The starting design is an antibody Fv set against the helices and neighboring strand and loop residues of a DUF1659 domain-containing protein from Phascolarctobacterium.

Target sequence: MKGAENMTVSKNPTSLKLSMDVENGTNSLGAMQTKSTSVGSVRLDAEAAKCLAVTEAIGELMSHAVVNVYVTEKAELDKAE

Starting design: VH: QVQLVQSGAEVKKPGSSVKVSCKASGGTKQINMFSWVRQAPGQGLEWMGWIIPIIDFTNYAQKFQGRVIITADESSNTAYMELNSLKSEDTAVYYCAKIGLTLRGTTPDPSANVMNIWGQGTMVTVSS VL: DIVLTQTPLSLPVSLGDQASISCRSSQSLLHSNGNSYLHWYLQKPGQSPKLLIYKASNRASGVPDRFSGSGSGTDFTLKISRVEAEDLGVYFCSQMGLNGTVTFGAGTKLELK

Backbone model:
Amino acid sequence: MKGAENMTVSKNPTSLKLSMDVENGTNSLGAMQTKSTSVGSVRLDAEAAKCLAVTEAIGELMSHAVVNVYVTEKAELDKAE
Amino acid sequence: QVQLVQSGAEVKKPGSSVKVSCKASGGTKQINMFSWVRQAPGQGLEWMGWIIPIIDFTNYAQKFQGRVIITADESSNTAYMELNSLKSEDTAVYYCAKIGLTLRGTTPDPSANVMNIWGQGTMVTVSS
Amino acid sequence: DIVLTQTPLSLPVSLGDQASISCRSSQSLLHSNGNSYLHWYLQKPGQSPKLLIYKASNRASGVPDRFSGSGSGTDFTLKISRVEAEDLGVYFCSQMGLNGTVTFGAGTKLELK
């Protein structure tokens, strides 16, 4: 039971993506509605505070009122030997 | 006053690549956003894409998606534009421009979200 | 996609004339903040473009007050009250600040008769 069965599994990030929820009108009860909007990919070492500030500025650039900001990580699972 | 200085003119063969640099100097603030625009001889302006160097975040014009790579070095206030698989119709002057971008916790810039300072342009000629 | 249509494409003038250039957008450029995100640039012969007017009507730093911009939504105008020799060149309208993209009009060449 050598090698592969004793391998540690690692999580290797391969991409980060920014998205935001923006205001999208109101329903019949007057409650604000949101929609999810993709912003794009960012470098893997991007600091969360900078991502938030930049995404809010991008929302203004795109005429959006930003409600929430998300980072989504895609990661590869590998066995280390 | 911020100035943008671009790399020198280039002559390229079809199928090759070119990388143009744009260095910002003379300002007290980090450049938040660079844009690249080209102009073929005798023609109008064509937007290629922009970058926000703080997080290396890019947006490309659809026409150039897959052929253009815009990068930046935040520490040196320099942006780069690389165009691959060059064709003769890529012969143009390539401009970089600074876009003001107001970030949370900073003083709002009334001229934000506009290309307010342009580089001198870089002529790229693609010929066999 | 946002398309900008400039008219005229060529505008012959005499020095001292008033000049007027139109830009029409395929979509409204009016932001919820009340600003219209339409900008004007001048490219003099052999030079890079230079910002003249931002957000429809605001003159950039150092731009003479003979330049004025007006309009909202889809229809915009750049006026020059008295054309000087240094005003000759190509004027571009541009949109930026609405959907993350940048669009330019085809340009208007201001030239001597």

Numbering runs sequentially along each chain, without an antibody scheme. Every structure here, like every gain, loss or unchanged result, is computed rather than measured.

CDR-H2 covers a largely hydrophobic patch, with heavy-chain Ile52, Ile55 and Phe57 gathered around target Val39, Val42, Val54 and Ile58, while the loop's backbone hydrogen-bonds to target Arg43. In CDR-H3, heavy-chain Leu101 and Leu103 lie against target Ala57 and Val54, and heavy-chain Arg104 forms a salt bridge with target Glu56. Both chains converge on target Leu61, and light-chain His31 meets target Glu60 and Ser63.

## Heavy-chain Ile52→Met and Ile55→Leu

Together, heavy-chain Ile52→Met and Ile55→Leu are predicted to improve binding. Met52 keeps the contacts with target Val54 and Ile58, while Leu55 stays on target Val42, Cys51 and Val54 and trades Lys50 for Ala46. Light-chain Asn99 and Gly100 also gain backbone hydrogen bonds to target Leu61. The reshaped hydrophobic pair may seat the Fv better, though neither edit can be credited alone. This variant becomes the parent, the design on which further edits are made and judged.

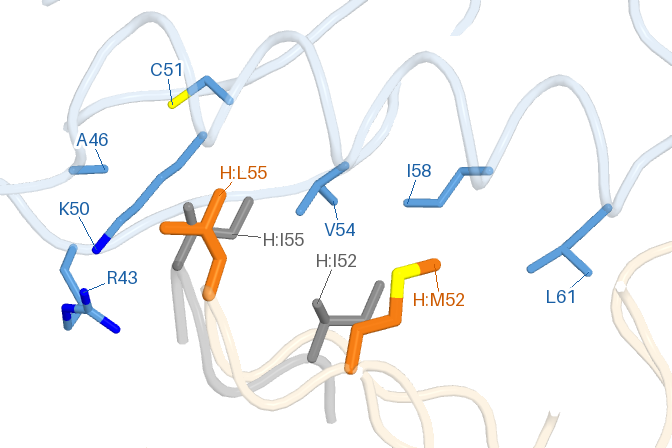
Heavy-chain Ile52→Met and Ile55→Leu near target Ala46, Lys50, Cys51, Val54 and Ile58, with old side chains gray, new ones orange and target residues blue. Dashes in these pictures mark polar contacts in a single prediction; the text counts only contacts that most of the models share.

## Heavy-chain Ile54→Tyr and Phe57→Glu

The variant with heavy-chain Ile54→Tyr and Phe57→Glu scores far below the parent. Ile54 had rested on target Lys50 and bonded through its backbone to target Arg43, and Phe57 had covered target Val39 and Ile58. No reliable pose emerges, so the new contacts are unknown. A carboxylate on that nonpolar surface is a plausible liability, but the bulky tyrosine may contribute too.

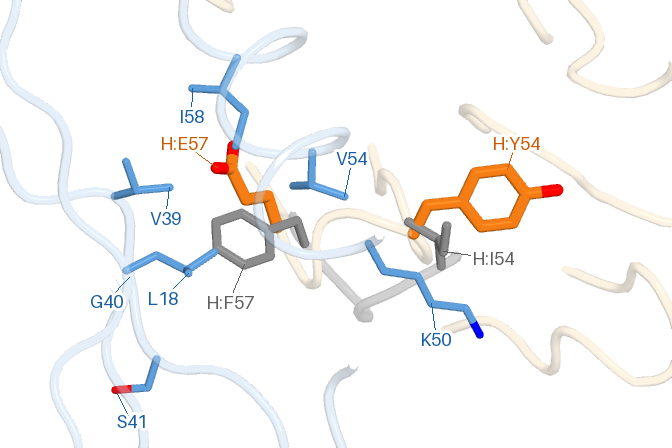
Heavy-chain Ile54→Tyr and Phe57→Glu laid onto the parent's pose, near target Val39, Lys50 and Ile58.

## Heavy-chain Leu55→Pro

Heavy-chain Leu55→Pro is disfavored by the calculation. The residue leaves target Val42, Ala46 and Cys51 for Leu18, Val39, Gly40 and Ile58, keeping only Val54. Some contacts form elsewhere, but heavy-chain Ile54 loses its bond to target Arg43 and heavy-chain Leu101 comes off target Ala57. Proline's constrained backbone probably makes the loop sit differently.

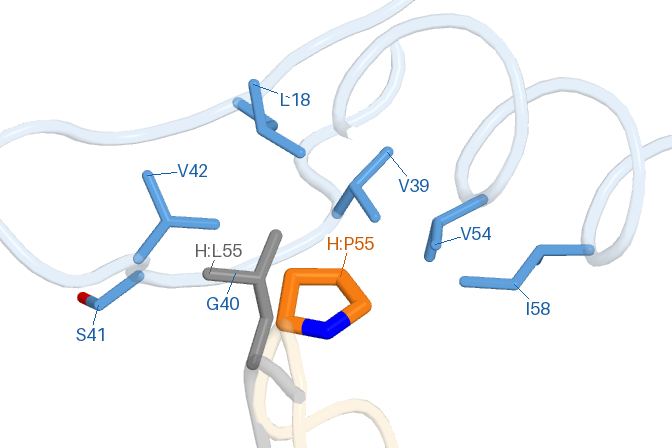
Heavy-chain Leu55→Pro among target Leu18, Val39, Val54 and Ile58, with the parent laid onto the new pose.

## Heavy-chain Leu103→Gly

With heavy-chain Leu103→Gly, the modelled interface deteriorates. The parent's leucine lies against target Ala53, whereas glycine only grazes target Glu56 and Glu60. Heavy-chain Thr102 gains a hydrogen bond to target Glu60, but the one from heavy-chain Ile54 to target Arg43 disappears. Less cover for the helix and a more flexible CDR-H3 could account for the decline.

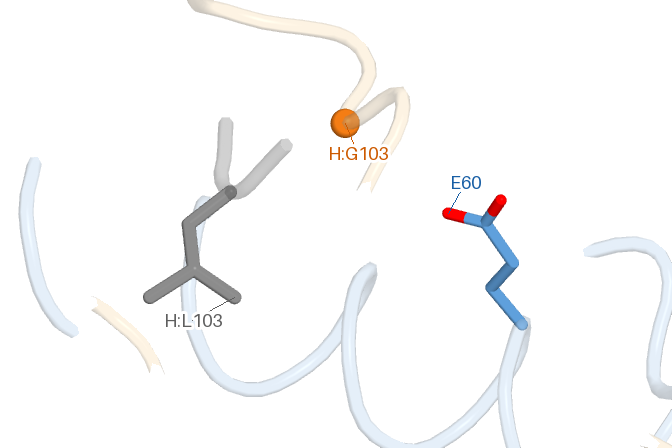
Heavy-chain Leu103→Gly beside target Glu60, with the parent superposed on the new pose.

## Heavy-chain Ile54→Gln

Heavy-chain Ile54→Gln is predicted to impair binding. Isoleucine contacts target Lys50 and Arg43, but the glutamine variant cannot be placed with confidence, so any explanation is tentative. A branched nonpolar side chain may suit the aliphatic stem of that lysine, which would also fit the earlier variant containing tyrosine here.

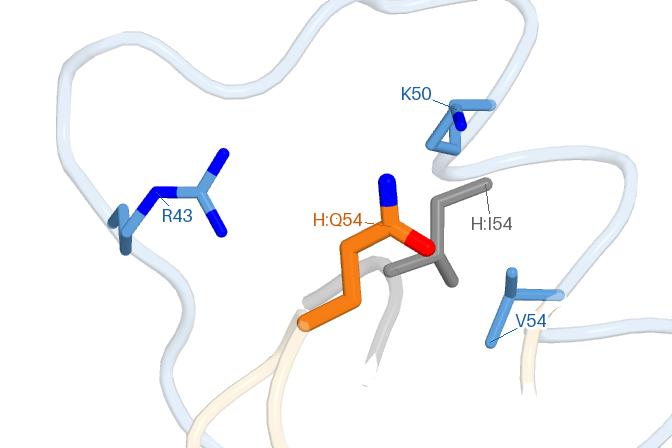
Heavy-chain Ile54→Gln with target Arg43, Lys50 and Val54.

## Heavy-chain Phe57→Met

The calculation favors heavy-chain Phe57→Met, and the edit is carried forward. Methionine retains the ring's contacts with target Val39 and Ile58 and adds Leu18, Gly40 and Val42. The pose shifts, creating backbone-to-backbone hydrogen bonds from heavy-chain Leu55 to target Arg43 and from heavy-chain Thr58 to target Ser41, while light-chain Leu98 gives up its bonds to target Leu61 and Ser63. A flexible hydrophobic side chain seems to let CDR-H2 settle closer along the target's backbone than the rigid ring does.

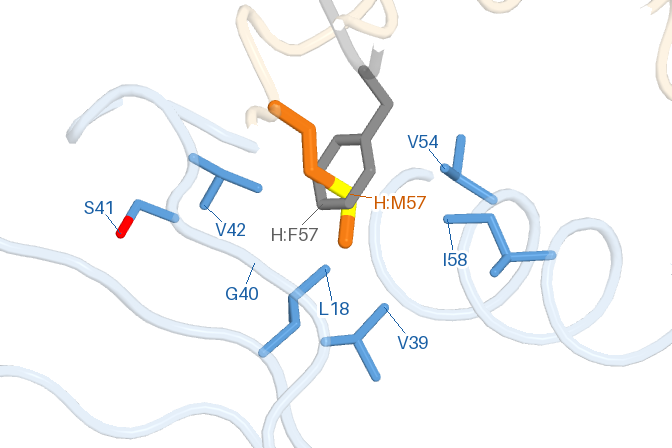
Heavy-chain Phe57→Met among target Leu18, Val39, Gly40, Val42 and Ile58.

## Heavy-chain Trp50→Met and light-chain His31→Gly

Combining heavy-chain Trp50→Met with light-chain His31→Gly is predicted to destabilize the complex severely. In the parent, the tryptophan lies on target Val39 and Ile58, and the histidine on target Ser63, His64 and Ala65. The variant has no dependable pose. Removing both rings presumably takes support from separate parts of the interface, although their shares of the loss cannot be separated.

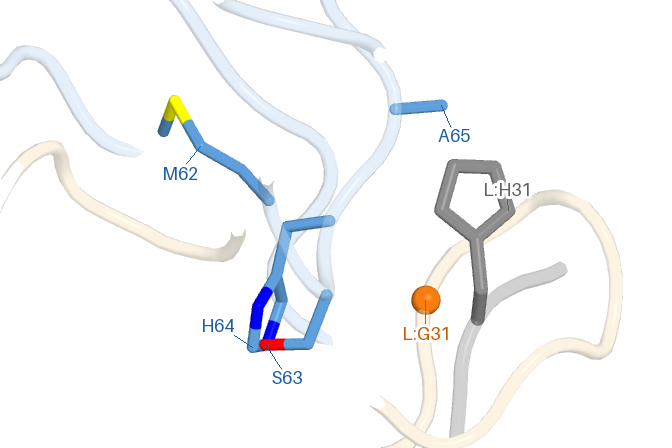
Light-chain His31→Gly laid onto the parent's pose, beside target Met62, Ser63, His64 and Ala65.

## Light-chain Tyr37→Glu

Light-chain Tyr37→Glu is strongly disfavored. Tyrosine spans target Leu61, Met62 and Ser63, while glutamate finds no lasting partner. The Fv moves, gaining light-chain hydrogen bonds but losing those from heavy-chain Ile54 and Leu55 to target Arg43. A charged side chain is probably a poor substitute for a broad ring against leucine and methionine, and the disturbance reaches the other chain.

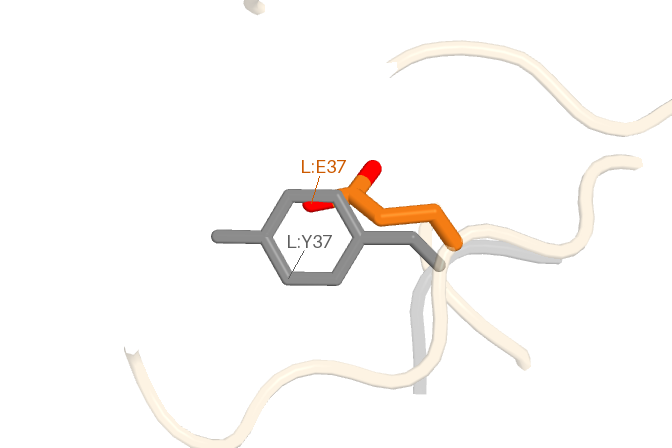
Light-chain Tyr37→Glu with the parent laid onto the new pose and no target residue near enough to draw.

## Heavy-chain Asp56→Gly and Ile99→Thr

The modelled interface deteriorates sharply with heavy-chain Asp56→Gly and Ile99→Thr. Locally little changes: position 56 still only brushes target Ser41, and position 99 still meets target Leu61. However, heavy-chain Thr58 and Asn59 lose their hydrogen bonds to target Ser41 and Val39. Glycine may loosen CDR-H2, or threonine may be too polar a partner for the leucine; the pair leaves this unresolved.

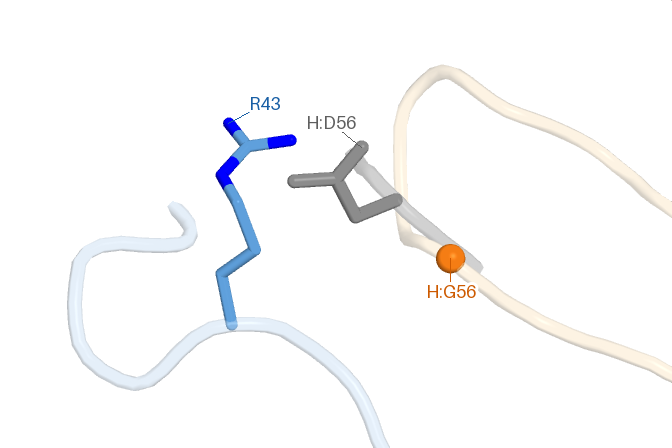
Heavy-chain Asp56→Gly next to target Arg43.

## Heavy-chain Leu55→Gln

Heavy-chain Leu55→Gln scores far below the parent. Leucine now nestles among target Val42, Ala46, Lys50, Cys51 and Val54, with its backbone bonded to target Arg43. The glutamine variant yields no trustworthy placement. The two side chains are similar in size, so the likely cost is burying a polar amide in a mostly nonpolar pocket.

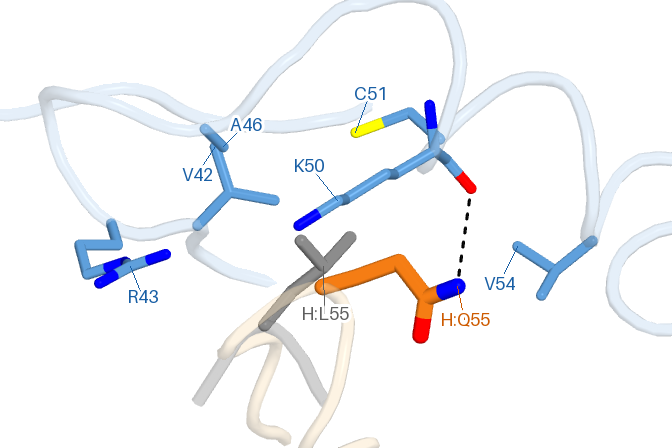
Heavy-chain Leu55→Gln with target Val42, Ala46, Lys50, Cys51 and Val54.

## Light-chain Leu98→Asp

Light-chain Leu98→Asp is predicted to stabilize the complex and joins the parent. Leucine had simply leaned on target His64. Aspartate hydrogen-bonds to that histidine, forms a salt bridge with target Lys35, touches target Val22 and makes a backbone hydrogen bond to target Thr37. Light-chain Leu29 also gains a backbone bond to target Ser63. This part of the site offers a positive charge and hydrogen-bond donors, which plausibly explains why a carboxylate suits it.

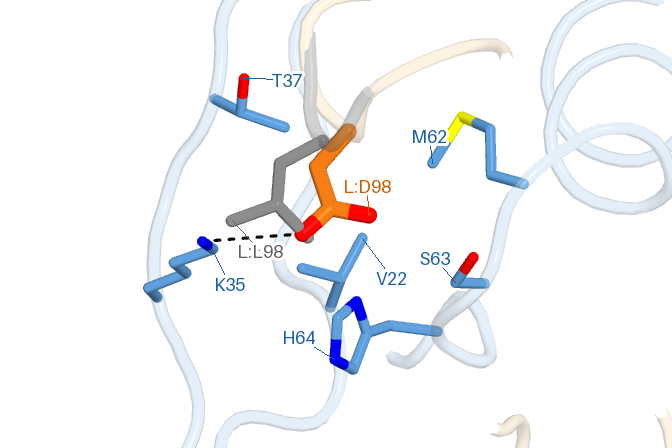
Light-chain Leu98→Asp among target Val22, Lys35, Thr37 and His64.

## Heavy-chain Thr58→Ala

Heavy-chain Thr58→Ala is expected to impair binding. The backbone hydrogen bond to target Ser41 gives way to glancing contact with target Val39, Gly40 and Ser41, and neighboring heavy-chain Met57 slips off target Ile58. Alanine has the same backbone groups, so the effect is probably indirect: β-branched threonine may help hold the extended conformation that the pairing needs.

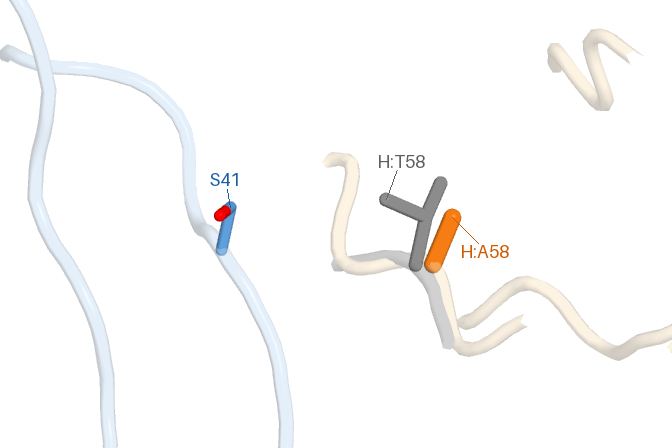
Heavy-chain Thr58→Ala beside target Ser41.

## Light-chain Leu29→Phe

Light-chain Leu29→Phe is heavily disfavored by the calculation. Phenylalanine reaches target His64, but the backbone hydrogen bond that leucine made to target Ser63 is gone. The larger ring may distort CDR-L1, though this exchange of contacts hardly explains so large a drop.

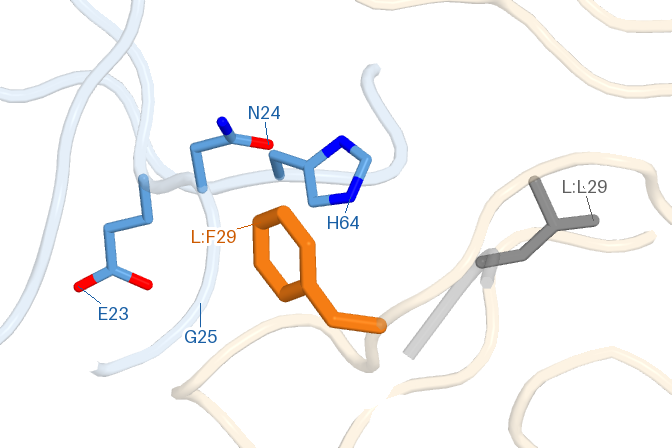
Light-chain Leu29→Phe near target Glu23, Asn24, Gly25 and His64, with the parent laid onto the new pose.

## Heavy-chain Asp56→Glu

Heavy-chain Asp56→Glu scores about level with the parent and is not kept. Aspartate skims target Ser41, Val42 and Arg43; the longer glutamate rests against that arginine without an evident salt bridge. The contact may be too peripheral to matter, despite the complementary charges.

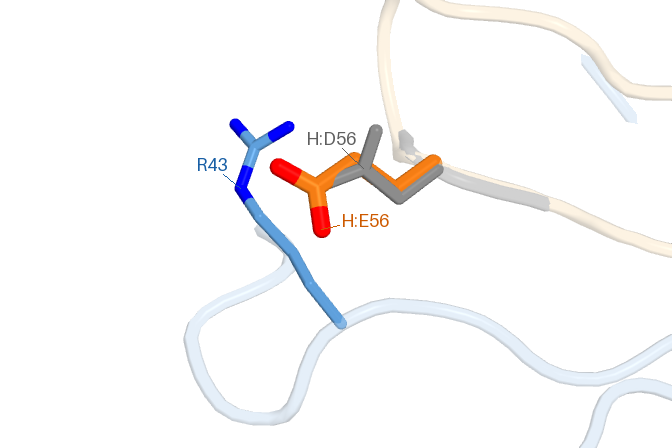
Heavy-chain Asp56→Glu alongside target Arg43.

## Heavy-chain Leu55→His

Heavy-chain Leu55→His is predicted to impair binding greatly. Histidine preserves the backbone bond to target Arg43 and the contacts with target Ala46 and Lys50, but loses Val42, Cys51 and Val54. Heavy-chain Ile54 also loses its bond to the arginine. Read alongside proline and glutamine, this suggests that the pocket needs an aliphatic side chain long enough to fill it.

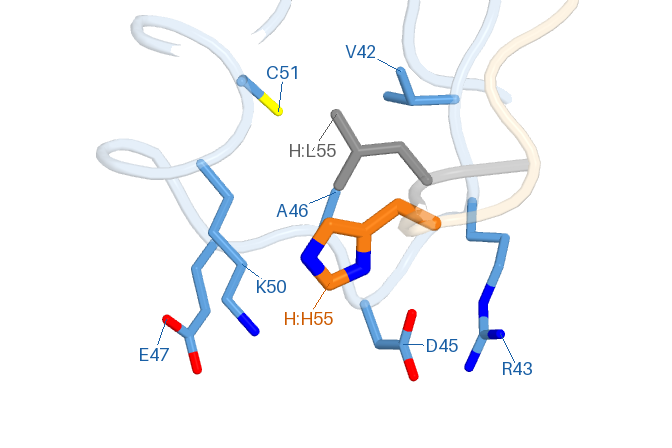
Heavy-chain Leu55→His with target Val42, Arg43, Ala46, Lys50 and Cys51.

## Heavy-chain Ile31→Met

Heavy-chain Ile31→Met leaves predicted binding essentially unchanged, so the parent stands. Isoleucine has no consistent contact with the target, while methionine reaches target Val54. CDR-H2 already covers that valine, so another side chain there may bury little additional surface.

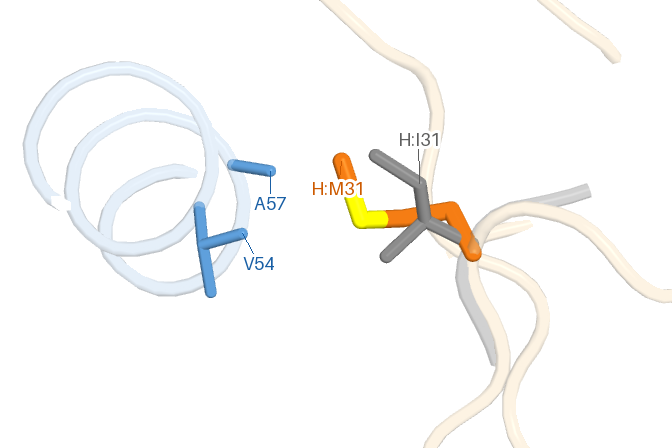
Heavy-chain Ile31→Met near target Val54 and Ala57.

## Heavy-chain Met52→Val

With heavy-chain Met52→Val, the modelled interface improves, and this variant becomes the parent. Valine stays on target Val54 but gives up Ile58. Heavy-chain Met33 takes over the contact with that isoleucine, and heavy-chain Leu103 settles onto target Ala53. The smaller residue appears to make room for the neighboring loops to close on the helix.

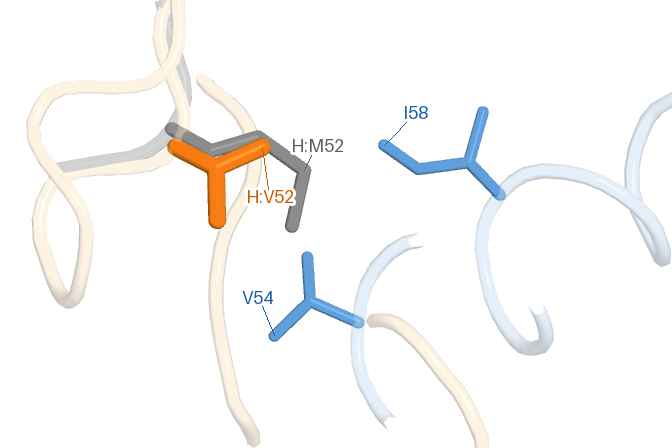
Heavy-chain Met52→Val beside target Val54 and Ile58.

## Light-chain Asn99→Ile

Light-chain Asn99→Ile scores below the parent. Either side chain makes only slight contact around target Thr37, Ser38 and Met62. Farther away, heavy-chain Leu101 gains target Ile58, but heavy-chain Val52, Leu55 and Met57 lose target Val54, Val42 and Val39, respectively. The cost seems to lie in CDR-H2 packing, although the local contacts do not show how it gets there.

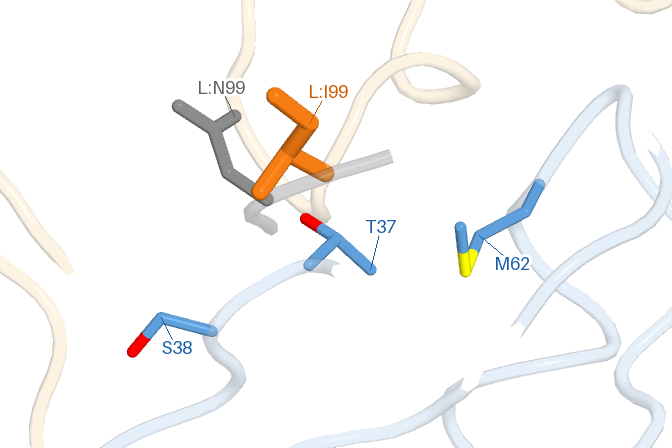
Light-chain Asn99→Ile near target Thr37, Ser38 and Met62.

## The resulting design and what the target favors

The best design carries heavy-chain Ile52→Val (by way of methionine), Ile55→Leu and Phe57→Met, together with light-chain Leu98→Asp. It scores far above the starting design, and its interface is predicted with confidence.

Final design: VH: QVQLVQSGAEVKKPGSSVKVSCKASGGTKQINMFSWVRQAPGQGLEWMGWIVPILDMTNYAQKFQGRVIITADESSNTAYMELNSLKSEDTAVYYCAKIGLTLRGTTPDPSANVMNIWGQGTMVTVSS VL: DIVLTQTPLSLPVSLGDQASISCRSSQSLLHSNGNSYLHWYLQKPGQSPKLLIYKASNRASGVPDRFSGSGSGTDFTLKISRVEAEDLGVYFCSQMGDNGTVTFGAGTKLELK

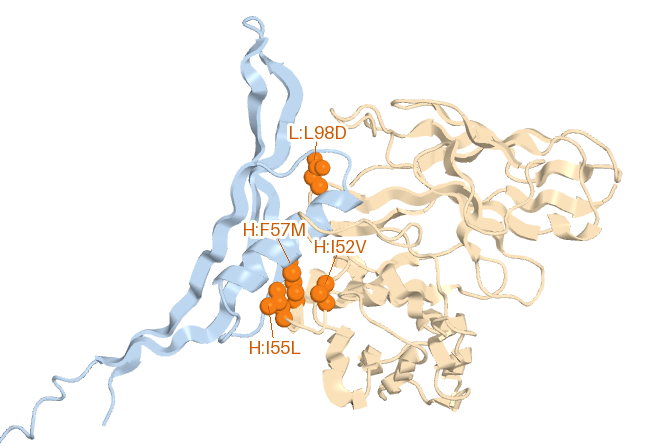
The whole final complex, with the target pale blue, the binder pale orange and side chains that differ from the start as orange spheres.

The predictions favor a hydrophobic CDR-H2 fitted to the surface around target Val39, Val42, Val54 and Ile58. On the heavy chain, that means a compact valine at 52, isoleucine at 54, leucine in the pocket at 55 and a flexible methionine at 57. Backbone hydrogen bonds to target Ser41 and Arg43 run alongside this packing, with threonine preferred to alanine at heavy-chain 58. CDR-H3 adds nonpolar cover for the helix, including heavy-chain Leu103, and a salt bridge from heavy-chain Arg104 to target Glu56 whose worth is untested.

On the light chain, the calculation favors keeping the Tyr37 ring against target Leu61 and Met62, retaining Leu29, and placing aspartate at 98, where target Lys35 and His64 can partner it. Heavy-chain Trp50 and Ile99 and light-chain His31 also look worth keeping, though each was changed only as part of a pair.

The predictions argue against polar residues or proline at heavy-chain 55, carboxylates facing nonpolar surface, and trimming side chains that may hold a loop in shape. An added contact, as at heavy-chain 31 or 56, brings no computed benefit by itself; the favored single edits either refine the hydrophobic fit or give a charge well-placed partners.